# Mutations in a nanobody directed at a streptococcal TetR regulator

A helix-borne tryptophan, with a histidine and a second tryptophan nearby, marked the chosen site on the target, a TetR-family transcriptional regulator from Streptococcus. Several acidic side chains lay on neighboring helices. The binder was a 124-residue nanobody.

Target sequence, possibly a single domain: MNVRSHILDSAQELIYQNGFEATSISDITAAAKVGKGQLYHYFSSKKQIGLEVTDQLLADWQKELLENILKDSSQPQRNIGKMLDWICHAHEDQSIYYGCPVGNLIVELSTKDKDFQERLKSFIQDWQMALAANLSQLHPDWTKTKAQTEAKALIAQIQGALVLLKLSQNFNTLTELMDNLRQKCLNS

Starting nanobody: QVQLVESGGGLVQPGGSLRLSCAASGFTLGIRPLAWFRQAPGKEREGVSWLTGVFGTTTYVDSVKDRFTISRHNANNTVYLQMNMLKPEDTAIYYCAAGRWYRSSTPEEDYSYWGQGTQVTVSS

Here is the predicted structure of the unmutated complex.
């Protein structure tokens, strides 16, 4: 087992459930079953850990959502449908709905730390671009600007749905809102 | 406490079946990549079966394809490996493993949660 990766995975779980600022070094060492000296052998600070957790999360989303689902915009109806399904499946069967791991970091850290904000902003821009390419294929009469604006609006609606899932603690909140978005994007 | 605990191993005759279970406690399996690895005597540990990605894509090494089935039952926080048509070469210690969510990964180093293993012996 890779100790460094285990520390990061433990930190990711805690940050997702409790937030970055509320997660202490002691929380991470307890969860990972390591000492503070062992943790500081690999990491210089809680911020370094938080940034690496963010980078790994965003890299995983880049691959799973952007590259594997959205990048080839030649089948835009299929791609948008798969994206919405991916979002639903990522959250189903949880005992507590903690929301979007990316969205949670955006809300907590965007006004507090430029290093986190820049990473999260860059990812959202990439998501908007991939989605706009798909929307342009669905709507050949849209300008590039219209497709980009609609892509941003769709991302905002997805994030809003995940916020409302946290509030309701009822999975049907998410599925109903994703079904609504599917109908508006694909059947209009 | 975070742990994975395997069960269901044992001695079985060639052609028989076993179902391995791996129960998670202290964390939710959810959409995490899940895998079974095995280590035969004198050999390196190898991946056997993976359940990865948000959609739960299953993959298998060729030697167990169509004989083994990985599955996840989130209500019980448990992953299973159904092993049918067992052969003497399937004799090994079987390990359950889990990684970070959102990963589609097969290499052993991408899995940070491991069980202690359960022995499967297929005796000719």
């Amino acid at each position: 087992m890779n100790v460094r990766s285990h520390i990061l995975d433990s930190a990711q779980e805690l940050i997702y459930q409790n937030g970055f600022e509320a997660t202490s070094i002691s929380d991470i060492t307890a969860a990972a079953k390591v000492g503070k000296g062992q943790l500081y052998h690999y990491f210089s600070s809680k911020k370094q850990i938080g940034l690496e957790v963010t980078d790994q999360l965003l890299a995983d989303w880049q691959k799973e959502l952007l590259e594997n689902i959205l990048k080839d915009s030649s089948q835009p109806q299929r791609n948008i449908g798969k994206m919405l399904d991916w979002i639903c499946h990522a959250h189903e069967d949880q005992s507590i709905y903690y929301g979007c791991p990316v969205g949670n970091l955006i809300v907590e850290l965007s006004t507090k730390d430029k290093d986190f904000q820049e990473r999260l902003k860059s990812f959202i821009q990439d998501w908007q671009m991939a989605l706009a390419a798909n929307l342009s294929q669905l709507h050949p009469d849209w300008t590039k600007t219209k497709a980009q604006t609609e892509a941003k609006a769709l991302i905002a609606q997805i994030q809003g749905a995940l916020v409302l899932l946290k509030l309701s603690q009822n999975f049907n909140t998410l599925t109903e809102l994703m079904d609504n978005l599917r109908q508006k994007c694909l059947n209009s | 406490q975070v742990q994975l605990v395997e069960s269901g191993g044992g001695l079985v005759q060639p052609g028989g079946s076993l179902r391995l279970s791996c129960a998670a406690s202290g964390f939710t399996l959810g959409i995490r990549p899940l895998a079974w690895f095995r280590q035969a005597p004198g050999k390196e540990r190898e991946g056997v079966s993976w359940l990865t990605g948000v959609f739960g894509t299953t993959t298998y090494v060729d030697s167990v394809k169509d004989r083994f089935t990985i599955s996840r039952h989130n209500a019980n926080n448990t992953v299973y490996l159904q092993m049918n048509m067992l052969k003497p070469e399937d004799t090994a210690i079987y390990y359950c493993a889990a990684g970070r969510w959102y990963r589609s990964s097969t290499p052993e180093e991408d899995y940070s949660y491991w069980g202690q293993g359960t022995q499967v012996t297929v005796s000719s």

All structures were modelled, and the effect of each mutation was inferred from computation rather than measured. Residues were numbered sequentially along each chain, not by an antibody scheme. Each mutant was built on and compared with the current lead, initially the starting nanobody.

## T52I and W101R

In the binder, T52 of CDR2 had no steady target contact, while W101 of CDR3 lay against target Q12, E13 and Y16. Predicted affinity increased greatly, and this mutant became the current lead. I52 remained out of contact, whereas R101 kept the packing on Y16 and formed a salt bridge with E13. A cation probably suited this acidic patch better than an indole, although an indirect contribution from I52 was not excluded.

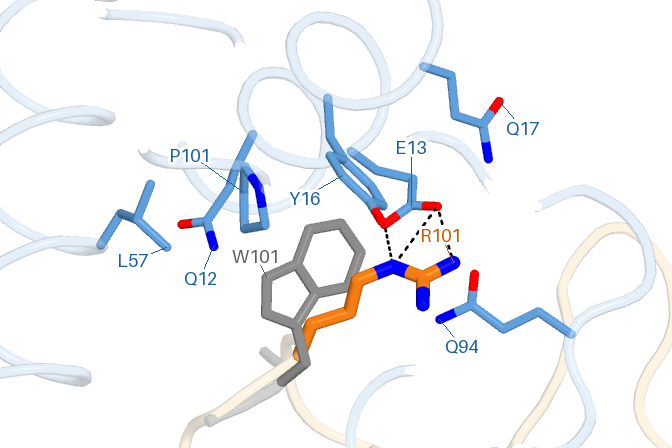
W101R beside target Q12, E13 and Y16, with the old side chain gray, the new one orange and target residues blue. Throughout, dashed lines are the polar contacts of just the one model drawn; a bond that most other predictions lack is treated as absent in the text.

## V54A and S112D

Binder V54, in CDR2, packed against target W86, H89 and A90. S112, in CDR3, touched target D9 and hydrogen-bonded to it, with a backbone hydrogen bond to H6 as well. The pair was computed to be strongly unfavorable. A54 reached only H89, and D112 placed a negative charge beside D9, which lost its salt bridge to binder R100. Reduced packing and charge repulsion were both plausible causes.

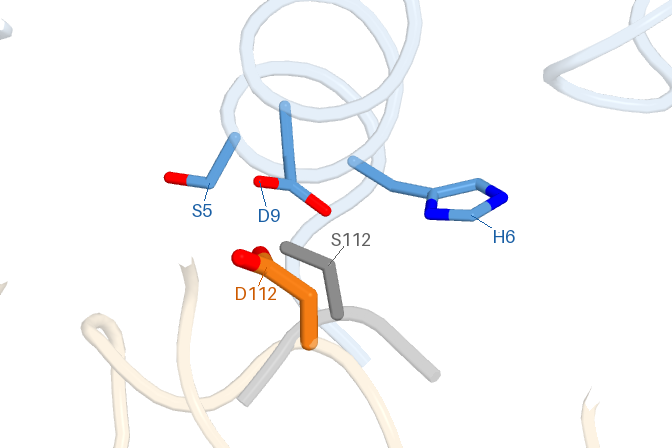
S112D near target S5, H6 and D9.

## R101E, S104T and S112T

Three CDR3 residues changed: R101, paired with target E13; S104, which grazed target E64; and S112, bonded to target H6 and D9. The calculation heavily disfavored this mutant and gave no reliable binding pose. Charge reversal opposite E13 was the likeliest cause, but the two threonines could also have contributed.

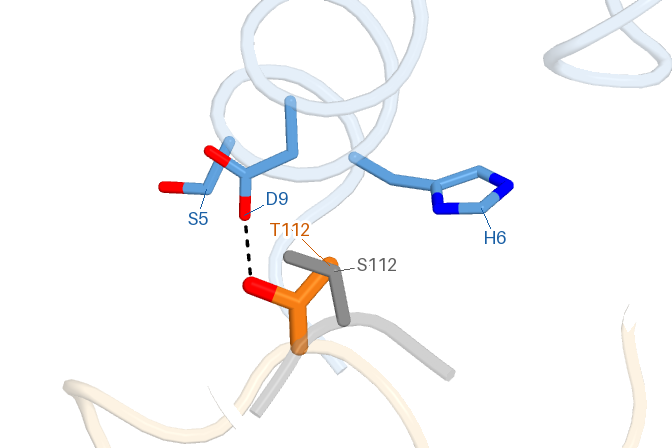
S112T alongside target S5, H6 and D9.

## F55V and R103A

F55 of CDR2 rested on target K82, D85, W86 and H89, and R103 of CDR3 formed a salt bridge with target D60. Their replacement was predicted to be tolerated, with little net change, and the current lead was retained. V55 only brushed H89, and A103 only brushed D60. Elsewhere, binder R101 gained packing on E13 and S104 a backbone hydrogen bond to target K63, while R100 lost two polar contacts. Despite their many contacts, neither large side chain appeared essential.

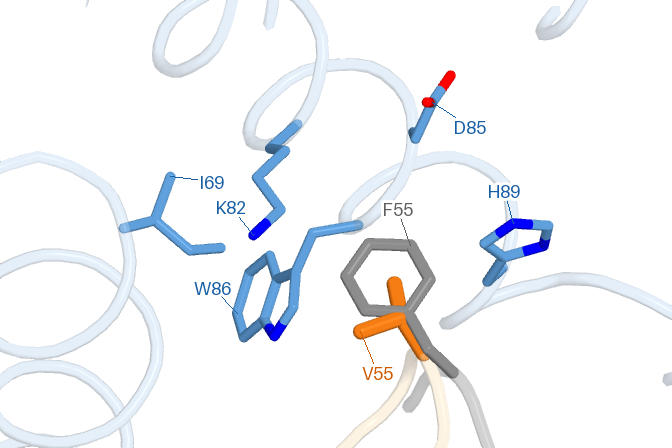
F55V near target K82, D85, W86 and H89.

## Y102P and S104F

Y102 of CDR3 sat among target L57, W61, W86 and P101, whereas binder S104 scarcely met target E64. These mutations were predicted to be severely damaging, and the complex could not be modelled with confidence. Proline would have removed the ring from a hydrophobic pocket and constrained the loop, and phenylalanine at 104 may have added crowding.

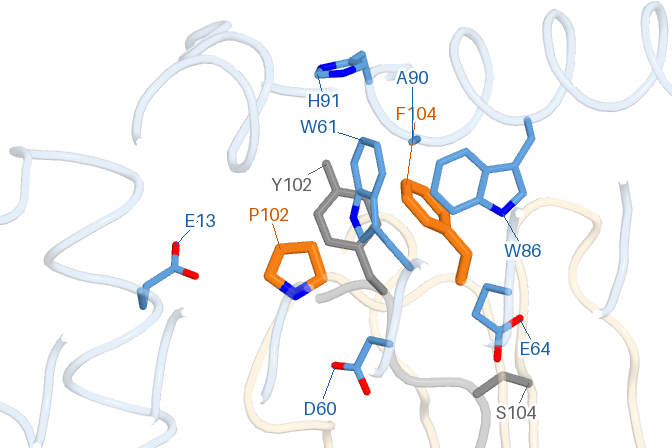
Y102P and S104F laid onto the earlier design's pose, near target D60, W61, E64 and W86.

## I31F, Y102I and S104D

This mutant altered I31 of CDR1, which touched target A90, together with the pocket residue Y102 and S104 at the edge of target E64. Predicted affinity decreased sharply, and no dependable pose emerged. Isoleucine, though hydrophobic, may have filled the pocket poorly. Added bulk at 31 and an acid near E64 were alternative explanations.

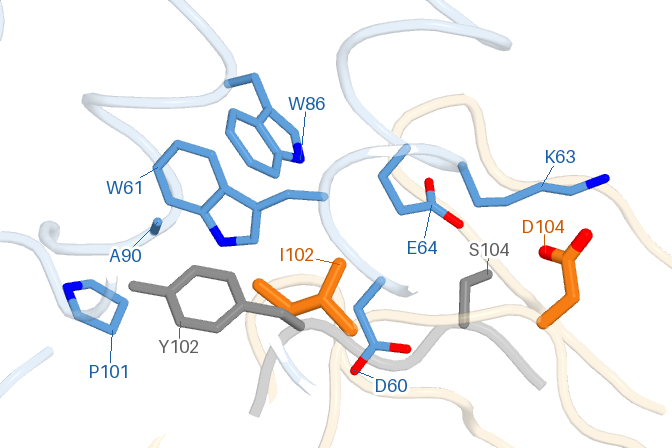
Y102I and S104D with target W61, E64, W86 and P101.

## R101H, Y102R and S112K

Binder R101 contacted target E13 and Y16, Y102 occupied the pocket by target W61 and W86, and S112 bonded to target H6 and D9. The combination was computed to be highly unfavorable, leaving the binding mode uncertain. Histidine, shorter and mostly neutral, probably could not sustain the salt bridge, and arginine would have brought charge into nonpolar surroundings. The effect of K112 could not be separated from these.

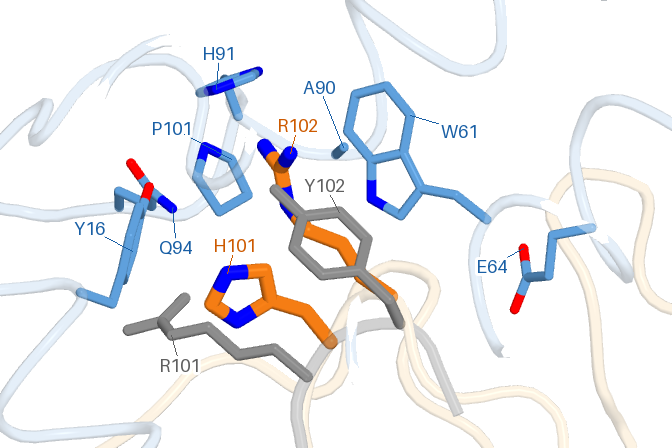
Y102R and R101H with target Y16, W61, E64 and P101.

## R101V and Y113R

In CDR3, R101 engaged target E13 and Y16, and Y113 lay against target H6. The mutant was strongly disfavored by the calculation. V101 made only glancing contact with target Q12 and D60. R113 formed salt bridges with D9 and E13, and binder R32 gained one with D9, while R100 lost its hold on that residue. New ion pairs apparently did not compensate for the contacts given up.

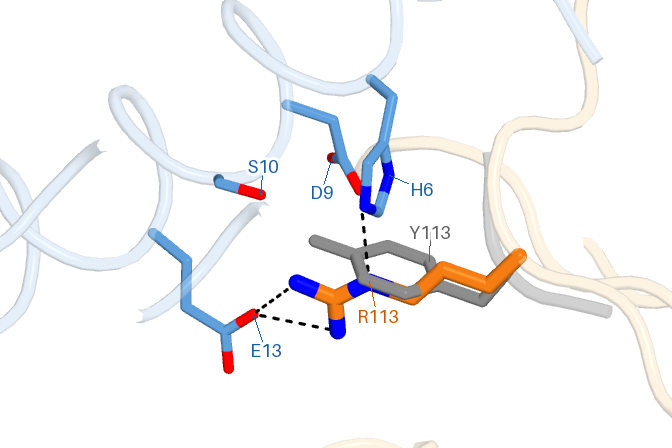
Y113R near target H6, D9 and E13.

## G30N and S112I

G30 of CDR1 had no steady target contact, and S112 of CDR3 hydrogen-bonded to target H6 and D9. The two mutations were predicted to be advantageous and were carried forward in the current lead. N30 hydrogen-bonded to the backbone of target E92, while I112 exchanged polar contacts for packing on S5, H6 and D9. Target D9 also gained bonds to binder R32 and Y113 in place of R100. Either the added CDR1 anchor or the broader packing at 112 could have explained the gain.

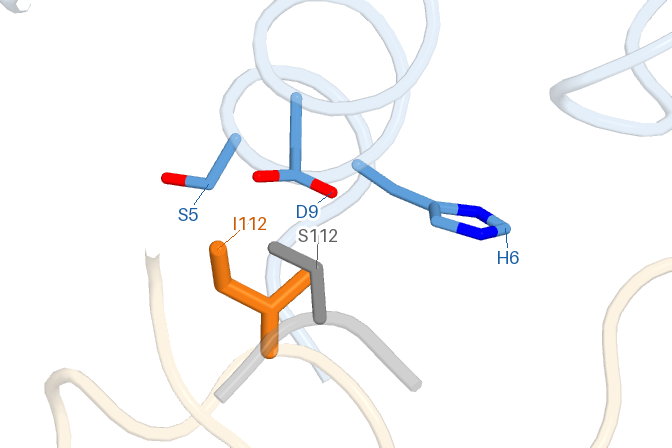
S112I against target S5, H6 and D9.

## T28S, V54I and I112T

Binder T28, in CDR1, made no steady contact, V54 packed on target W86, H89 and A90, and I112 covered target S5, H6 and D9. Predicted affinity decreased. S28 stayed clear of the target and I54 kept the same partners. T112 regained the hydrogen bonds that serine had made but no longer packed on D9, and binder S104 lost its bonds to target E64. Nonpolar coverage at 112 may have been worth more than hydrogen bonding, though the mutation was not isolated.

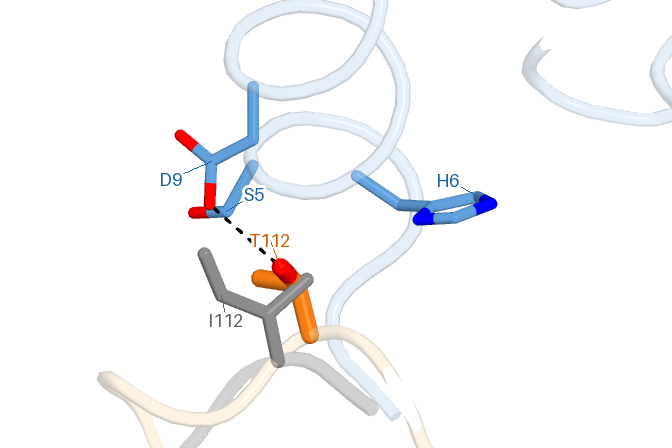
I112T beside target S5, H6 and D9.

## V54A, R103D and I112A

The binder residues replaced were V54, against target W86, H89 and A90; R103, against target D60; and I112, against target S5, H6 and D9. The result was computed to be very unfavorable, with no trustworthy pose. Two hydrophobic contacts were probably weakened at once. Because alanine at 103 had been tolerated alongside F55V, any harm from D103 more likely reflected repulsion by D60 than the missing arginine.

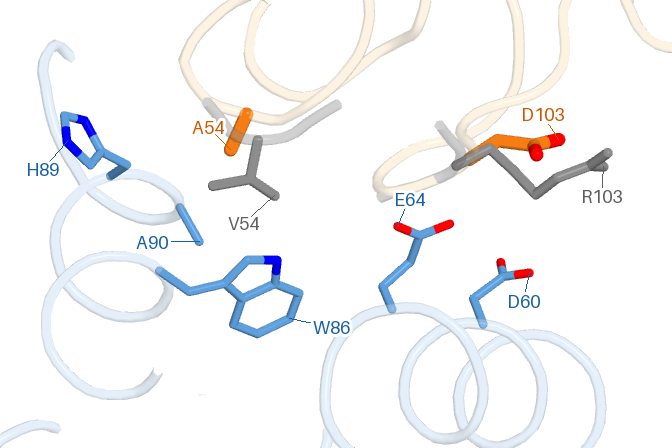
V54A and R103D laid onto the earlier design's pose, near target D60, W86, H89 and A90.

## V54T and Y102H

Binder V54 and Y102 both touched target W86, the former also meeting H89 and A90 and the latter L57, W61 and P101. This pair was predicted to be highly damaging, and the nanobody could not be placed reliably. Both mutations roughly preserved shape while adding polarity, suggesting that this surface required nonpolar partners at one or both positions.

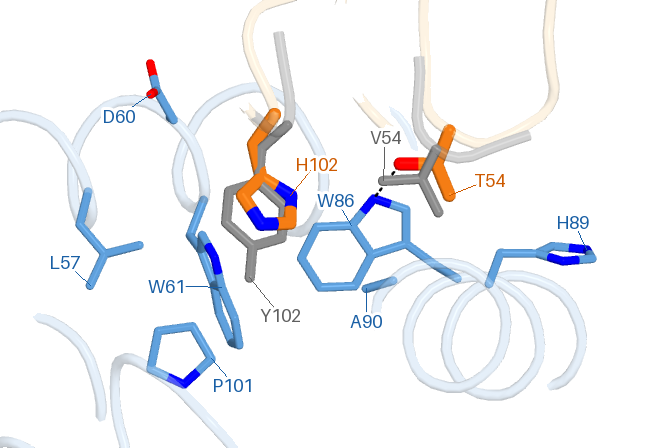
Y102H and V54T among target L57, W61, W86 and H89.

## Y102S and I112H

Y102 filled the pocket lined by target L57, W61, W86 and P101, and I112 packed on target S5, H6 and D9. Predicted affinity decreased steeply, without a well-defined complex. Serine would have left the pocket largely empty, and histidine may have fitted poorly at 112.

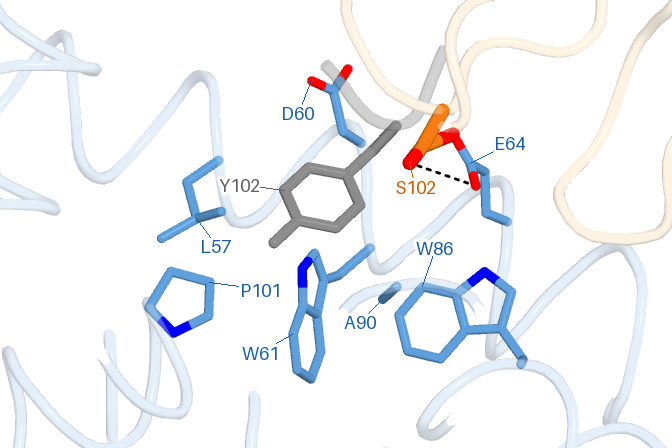
Y102S with target L57, W61, W86 and P101.

## L34V, R103G and P107A

Neither L34 of CDR1 nor P107 of CDR3 steadily touched the target, while binder R103 packed on target D60. The calculation favored this mutant, which became the current lead. V34 and A107 remained out of contact, and G103 barely reached D60. However, binder Y102 gained packing on D60, and V54 gained packing and a backbone hydrogen bond with target E64, which S104 released. Removing the arginine and proline may have let CDR3 settle differently, but no single mutation could be credited.

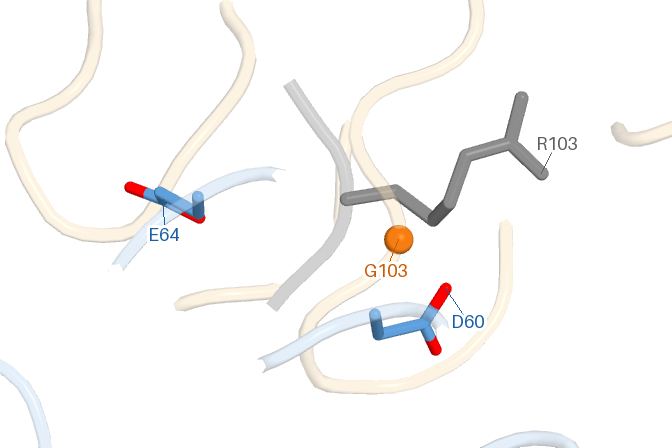
R103G near target D60 and E64.

## R100Y, R101L and S105N

In CDR3, R100 packed on target Q56 and paired with D60, R101 paired with target E13, and S105 grazed target K63. The mutations were computed to be strongly unfavorable. Each new residue made a hydrogen bond: Y100 to target S5, the L101 backbone to Q12 and N105 to K63. Both salt bridges disappeared, however, as did the contacts of binder N30 and I31. Neutral bonds seemed a poor substitute for charge pairing on this acidic surface.

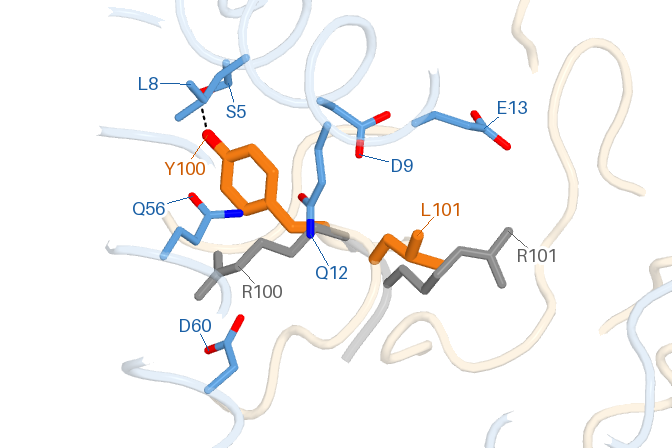
R100Y and R101L near target S5, Q12, E13, Q56 and D60.

## What the predictions favored at this site

The best design overall carried G30N, L34V, T52I, W101R, R103G, P107A and S112I. Its interface was modelled with confidence, and its predicted affinity was far above that of the starting nanobody.

Final nanobody: QVQLVESGGGLVQPGGSLRLSCAASGFTLNIRPVAWFRQAPGKEREGVSWLIGVFGTTTYVDSVKDRFTISRHNANNTVYLQMNMLKPEDTAIYYCAAGRRYGSSTAEEDYIYWGQGTQVTVSS

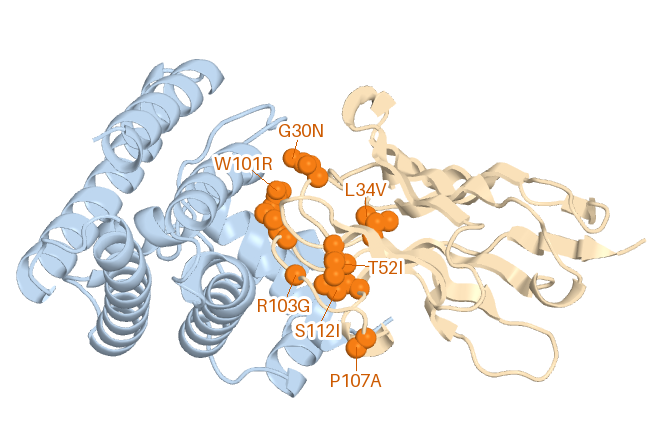
The final complex, with the target pale blue, the binder pale orange and side chains differing from the start shown as orange spheres.

Because mutations always came in groups, the preferences at single positions remained inferences. The predictions favored a hydrophobic center, with tyrosine at binder position 102 among target L57, W61, W86 and P101, and valine at 54 against W86, H89 and A90. Every mutant lacking Y102 lost a reliable pose.

Around this center, the calculations favored arginines facing target acids: binder R101 at E13, R100 at D60, and R32 at D9 and E13. At the margins they favored isoleucine at 112 over target S5, H6 and D9, together with asparagine at 30 reaching the E92 backbone. Binder position 103 could be small, and F55 appeared replaceable.

The changes to avoid, by these predictions, were replacing Y102 or R101, making position 54 smaller or more polar, and placing acidic side chains opposite target D9, E13 or D60.